Edits to a minibinder against the tellurite resistance methyltransferase TehB

Target, TehB from Ignatzschineriaceae: MNAKYPIDYFHTTYGLTMPHTDIVKAAELITPCAAFDLGCGQGRNSLFLSSLGFEMTSRDVNPRSIDFLKDVMAKEHITNIDAAEYDINTANITGMYDFIFSTVVFMFLQADRVPAIIENMQTHTRAGGYNLIVSAMDTEKYPCDQGFSFTFKEGELQDYYKDWEILQYNEEVGELHRLDKDGNRVKLQFATMLAQRTA

Starting binder: RSFDFEDVRDFLEDLLEIDDDEEFRDDVEEVLDFLEENRDDREDISSIRRILFDSFFPGSDGSFSSLSAGGLSSDEARQIIRQLKRFME

The two are predicted to dock like this:
Amino acid sequence: MNAKYPIDYFHTTYGLTMPHTDIVKAAELITPCAAFDLGCGQGRNSLFLSSLGFEMTSRDVNPRSIDFLKDVMAKEHITNIDAAEYDINTANITGMYDFIFSTVVFMFLQADRVPAIIENMQTHTRAGGYNLIVSAMDTEKYPCDQGFSFTFKEGELQDYYKDWEILQYNEEVGELHRLDKDGNRVKLQFATMLAQRTA
Amino acid sequence: RSFDFEDVRDFLEDLLEIDDDEEFRDDVEEVLDFLEENRDDREDISSIRRILFDSFFPGSDGSFSSLSAGGLSSDEARQIIRQLKRFME
């Protein structure tokens, strides 16, 4: 029997970051379904969605992250997560899903692979299904100095989904704990998108 | 440009200034030792960087305000270290 967990259970018990707030918001409108956590890390989003009854396919390139998630699943007797290693840069999702998402992952991917990766997400999402992406940007007003392998330009993520119904989109600016050479907080812009496939 | 190992180490060392608790400081030093042992493992360094960014940008609702330079609370620092220790296991 799998009792519903408080939203902060895995945070307080296993030290995980809370589920991403945009994943929590998406779960308010998306009925439990077959979902793919692309770059799941230690499972903060997968464990949250699993507790709601989602059937999770959870993938990350780092075996330490996958081993941690599997240990939590074993300790908690969680059976609706399929966790395995996967290199997102291969753009080789198999199967069809109702919800494919990736939070704070794309900035670590190979830039020249990103168009294929997004196409792979889109084509493996069922009609009426959803994609959610949250990732760092590099814009004229807020240049990124973090040395990420990939960043979205202004409007770029939205343009990839121009044929989908965009349910949420923003390019909000956050502050990092580090100061720049002028003593100002370093700012980093993030693109956040939730889109629904119309056909 | 190279924000991998050195940036992560500098951040972790700054955490030692936030809380004097011996257990917390021992935990941070354990994470620093792990970081040094794995400095050439790009997957591990990237995963640690991602854990840090998850802690600083947990969502679009403006939660970043708690992550200003020099503004981390002891509770926030302990949460970050607990995550990293779990990752190391």

Nothing was measured in a lab, so every structure and outcome below is a computational prediction.

1. A69Q and Q83S were tried first, as A69→Q + Q83→S. In the parent (the best design so far), loop residue A69 shared a backbone hydrogen bond with target H177, while Q83 in helix 4 touched target G15 and L16 and hydrogen-bonded to T17. Predicted recognition was about equal to that of the parent, which was retained. Q69 only grazed target R185, but S83 bonded to the target's G15 backbone, perhaps compensating.

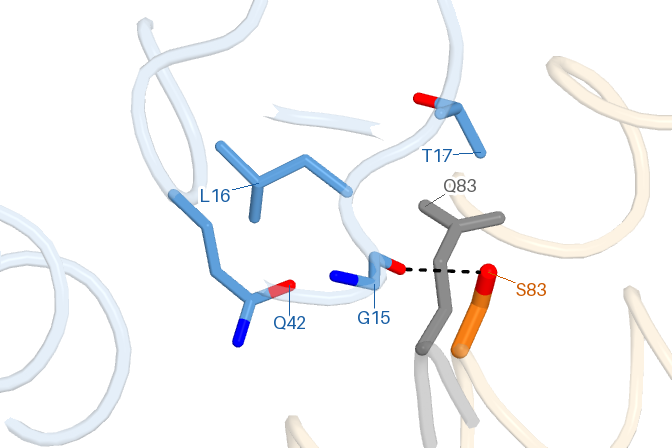
Q83→S near target G15, L16, T17 and Q42, with the old side chain gray, the new one orange and target residues blue. Dashes in these pictures mark polar contacts in a single prediction; a bond that most other predictions lack is treated as absent in the text.

2. E43→Q + D54→E changed helix 3, where E43 met target V61 and N62, and D54 touched target T17 and salt-bridged R44. The variant was predicted to engage the target more strongly and became the parent. Q43 added packing against target N62. E54 kept the bridge, hydrogen-bonded to target T17 and reached V104, probably through its extra methylene. Either edit could have been responsible.

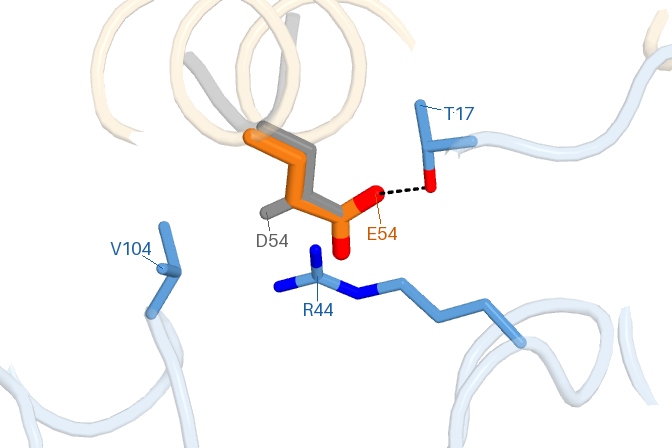
D54→E with target T17, R44 and V104.

3. F34→M + R50→L + E54→L came next. F34 in helix 2 rested against target R64, and E54 paired with target R44. R50 in helix 3 salt-bridged target D60 and hydrogen-bonded to the backbone of G39, T103 and V104. This sequence was predicted to bind far more loosely and was dropped. It could not be placed reliably on the target, plausibly because leucine supplies neither charge nor side-chain hydrogen bonds.

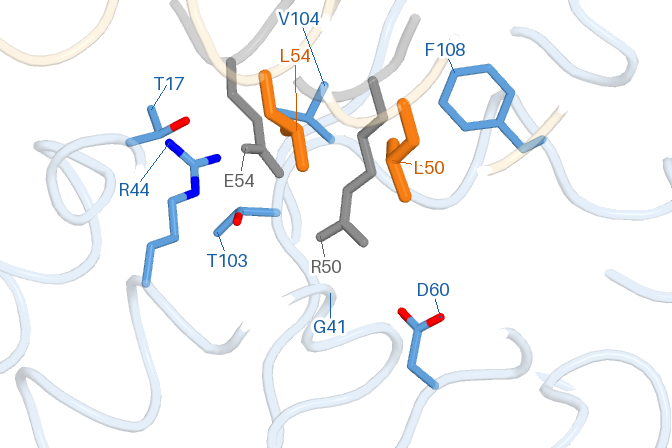
R50→L + E54→L with target T17, R44, D60, T103 and V104.

4. Q43→G + S55→D altered helix 3, where Q43 lay against target V61 and N62 and S55 brushed target T17. With these edits in place, modelled engagement was far worse, and the parent stayed. D55 bonded to target T17, but G43 kept only its backbone bond, and binder R50, F53 and F57 each lost contact in places. Glycine may have loosened the helix.

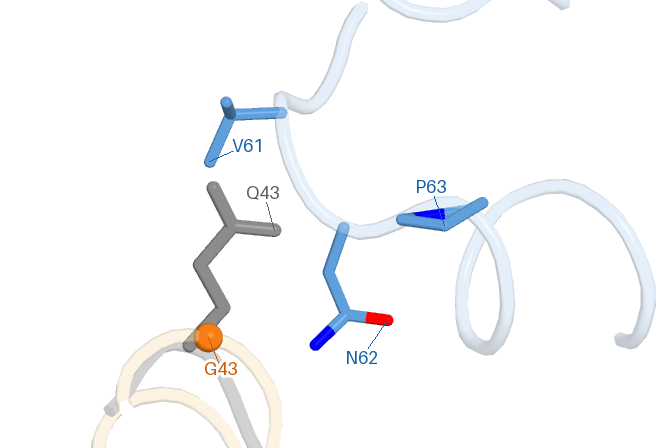
Q43→G with target V61, N62 and P63.

5. S60→E + M88→Q replaced a loop serine that hydrogen-bonded to target T21, D22 and N170, and a helix 4 methionine whose backbone bonded to target R64. Following these edits, predicted binding was weaker, so neither was kept. Q88 preserved the backbone bond, whereas E60 had no lasting partner. A longer, acidic side chain may have fitted poorly near target D22.

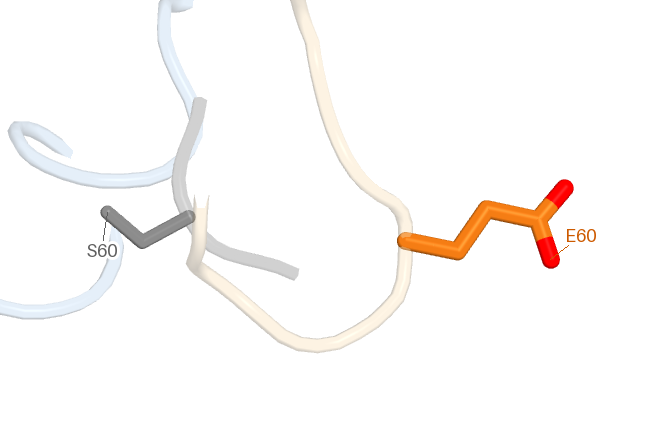
S60→E, with the old binder laid onto the new pose and no target residue near enough to draw.

6. D7→R + D44→L + R86→L spanned helices 1, 3 and 4. D7 salt-bridged target R178, D44 bonded to target N62 and R64, and R86 leaned on target Y14 and F68. Predicted recognition was far poorer than in the parent, and the variant was discarded. L86 kept its packing, but L44 lost its polar bonds, and R7, though bonded to the target's D145 backbone, sat near the positive R178. Disrupted charge pairing was a likely cause.

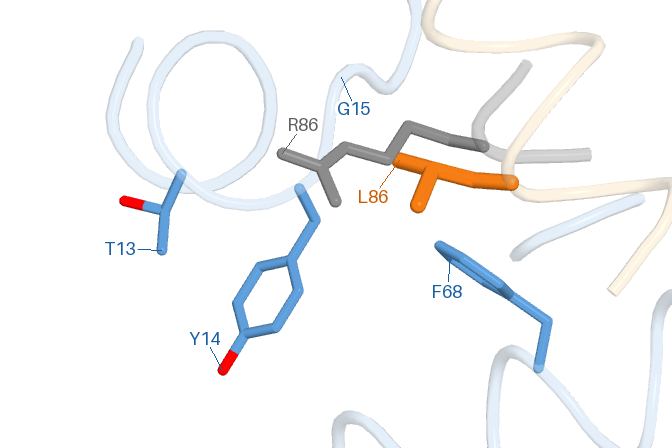
R86→L with target T13, Y14, G15 and F68.

7. I51→V + Q79→V shortened two side chains. I51 in helix 3 skimmed target T17 and Q42, and Q79 in helix 4 hydrogen-bonded to target H11. The variant was predicted to engage the target far less strongly and was set aside. V51 made no persistent contact, and V79 hardly reached target H11. Binder Q43, R50 and F57 also lost packing, suggesting a wider shift in fit.

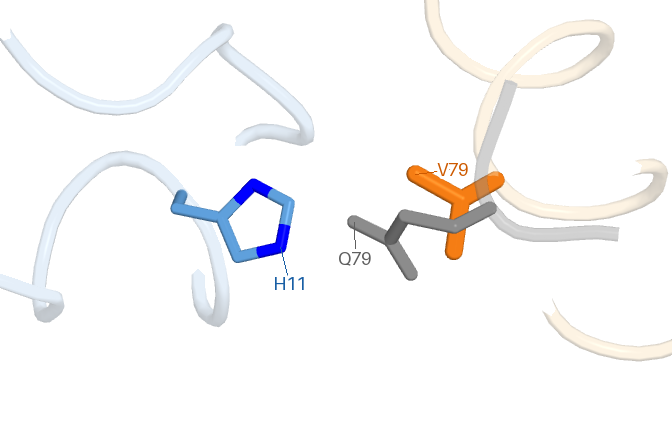
Q79→V with target H11.

8. E37→D + S46→I + P58→R followed. E37 in helix 2 had no regular target partner, S46 in helix 3 touched target F108, and P58 in strand 1 bonded through its backbone to target T21. This sequence was predicted to bind more tightly and became the parent. D37 remained unengaged, I46 lay against target F108, and R58 salt-bridged target E172. Better hydrophobic packing or the new charge pair could have helped.

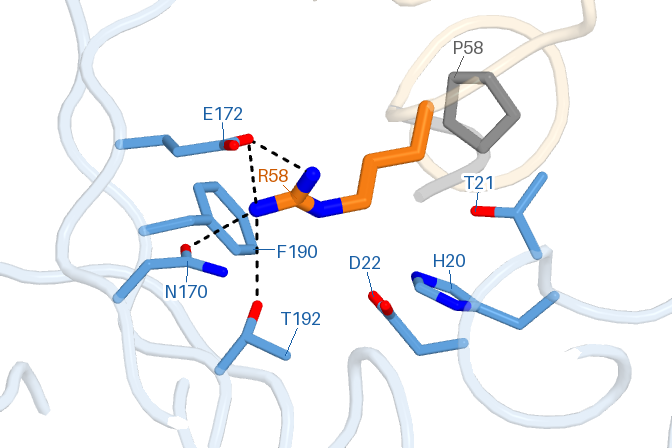
P58→R with target H20, T21, D22 and E172.

9. F53→P + E54→D + F56→W affected helix 3 and the next loop. F53 sat against target F148 and L188, E54 met target T17, R44 and V104, and F56 grazed target H177. With these edits, the target was engaged far worse in the prediction, and the parent stood. No dependable pose emerged. Proline, which lacks a backbone NH, may have distorted the helix while also removing aromatic packing.

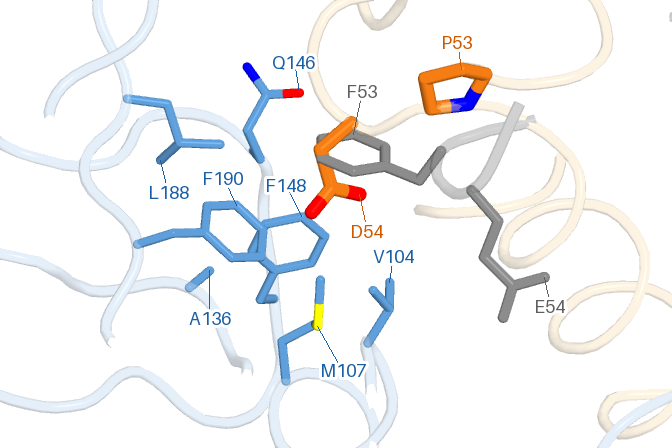
F53→P + E54→D laid onto the parent's pose, with target V104, M107, F148 and L188.

10. F57→W + R58→H changed strand 1, where F57 touched target F190 and R58 paired with target E172. Predicted recognition roughly matched that of the parent, which was kept. W57 spread across target E172, G174 and F190, while H58 lost the salt bridge. Either the bridge mattered little or the larger ring made up for it.

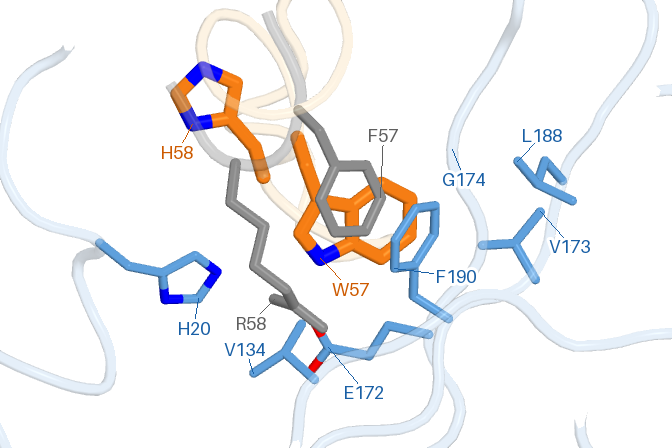
F57→W + R58→H with target E172, G174 and F190.

11. F34→Y + Q43→Y + I46→V replaced residues touching, respectively, target R64, V61 with N62, and F108. The variant was predicted to engage the target about as strongly as the parent and was not adopted. Y34 only brushed target R64, while Y43 and V46 preserved the earlier contacts. These sites apparently tolerated some change in size.

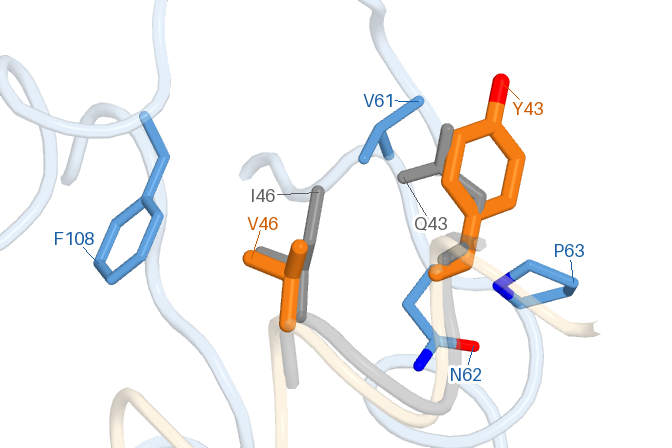
Q43→Y + I46→V with target V61, N62, P63 and F108.

12. F57→I + L67→V exchanged the ring resting on target F190 and a loop leucine without a stable target contact. Computed tightness of binding was essentially unchanged, and the parent remained. I57 met target V104 and F190, and V67 met target E175. Position 57 did not seem to need an aromatic ring.

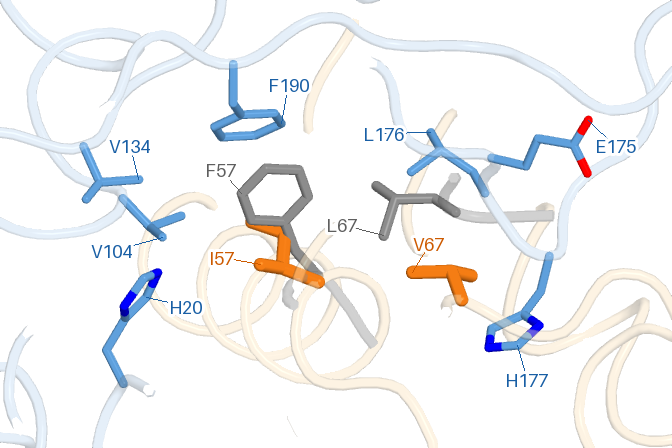
F57→I + L67→V with target V104, E175 and F190.

13. I46→L + R50→V + L67→V involved the isoleucine on target F108, the arginine bonded to target D60 and nearby backbone, and the unengaged loop leucine. With these in place, predicted engagement was far worse, and the edits were dropped. L46 and V50 both touched target F108, and V67 grazed target L176, but the arginine's polar network was gone. That loss was the likeliest cause, since position 46 had accepted other residues and V67 was tolerated in step 12.

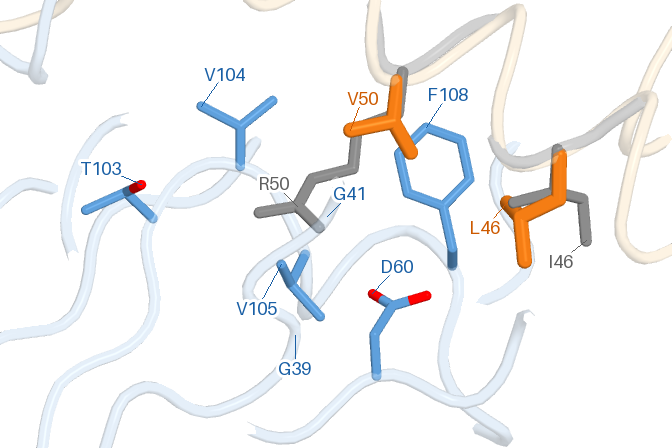
I46→L + R50→V with target G39, D60, T103, V104 and F108.

14. F34→D + F57→S removed the rings lying against target R64 and F190. Afterwards, the binder was predicted to bind about as strongly as before, and the parent was retained. Neither new residue held a target contact, though binder F56 now met target H177. Both rings therefore appeared dispensable.

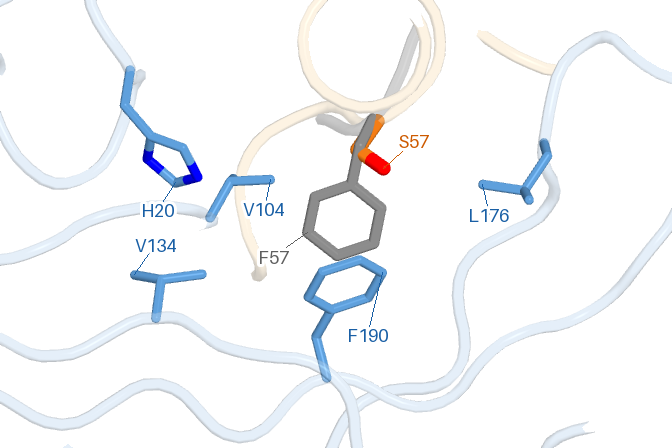
F57→S with target H20, V104 and F190.

15. E54→D + F87→L shortened the glutamate touching target T17, R44 and V104, and replaced a helix 4 ring lying on target Q42 and R64. Predicted recognition was far poorer than in the parent, which stayed. D54 kept the salt bridge but lost target V104, L87 lost target Q42, and binder F3 left target Q146 and G147. A benefit from glutamate's reach would agree with step 2, although neither step isolated it.

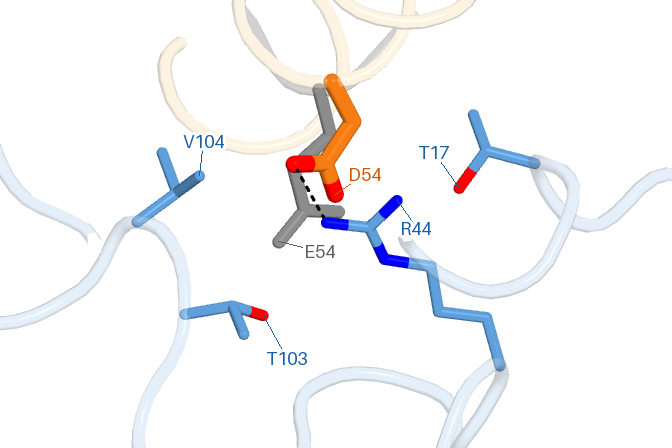
E54→D with target T17, R44, T103 and V104.

16. F57→D + L67→F replaced the ring on target F190 and the loop leucine that lacked a steady partner. The variant was predicted to engage the target more strongly and was carried forward. D57 touched target H20 and hydrogen-bonded to T21, despite the like charge of nearby D22, while F67 settled against target H177. Binder F56 and F64 gained packing, although E54 lost target V104. Since W, I and S at position 57 had brought no gain, the new hydrogen bonds, the ring at 67, or both probably helped.

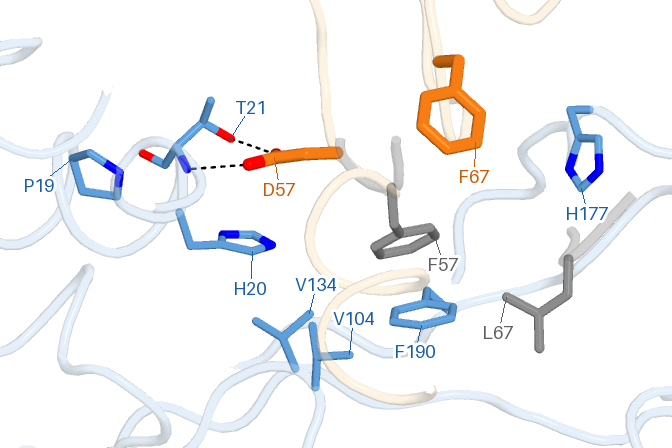
F57→D + L67→F with target H20, T21, H177 and F190.

The best design came from step 16 and carried E37→D + E43→Q + S46→I + D54→E + F57→D + P58→R + L67→F. It was predicted to bind far better than the start, with a confidently modelled interface.

Final binder: RSFDFEDVRDFLEDLLEIDDDEEFRDDVEEVLDFLEDNRDDRQDIISIRRILFESFDRGSDGSFSSFSAGGLSSDEARQIIRQLKRFME

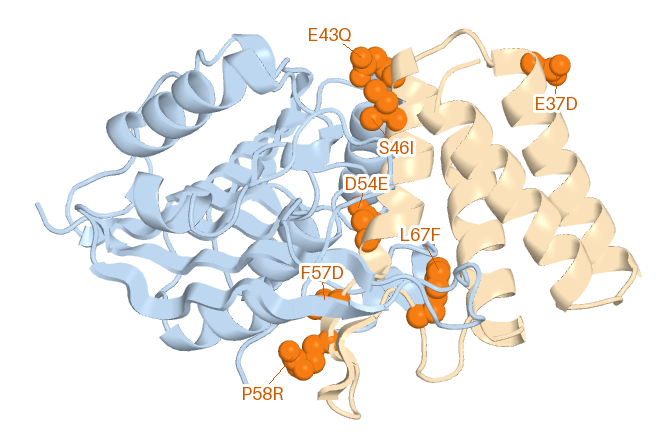
The final complex, with the target pale blue, the binder pale orange and side chains that differ from the start as orange spheres.

The predictions favored a binder anchored by helix 3, though every step combined edits, so individual roles remain inferences. That helix did best with arginine at 50 for target D60 and neighboring backbone, glutamate at 54 for target R44 and T17, and aspartate at 44 for target N62 and R64. Hydrophobic side chains flanked these, with I46 on target F108 and F53 on target F148 and L188.

Beyond the helix, the favored design paired a small hydrogen-bond acceptor at 57, facing target T21, with an aromatic ring at 67 on target H177. It also kept Q79 on target H11 and F87 on target Q42 and R64. Binder positions 34 and 57 tolerated varied chemistry. The predictions disfavored combinations that put aliphatic residues in place of the charged anchors, introduced glycine or proline into helix 3, set a positive charge at 7 or glutamate at 60, or trimmed the side chains at 51 and 79 or at 54 and 87.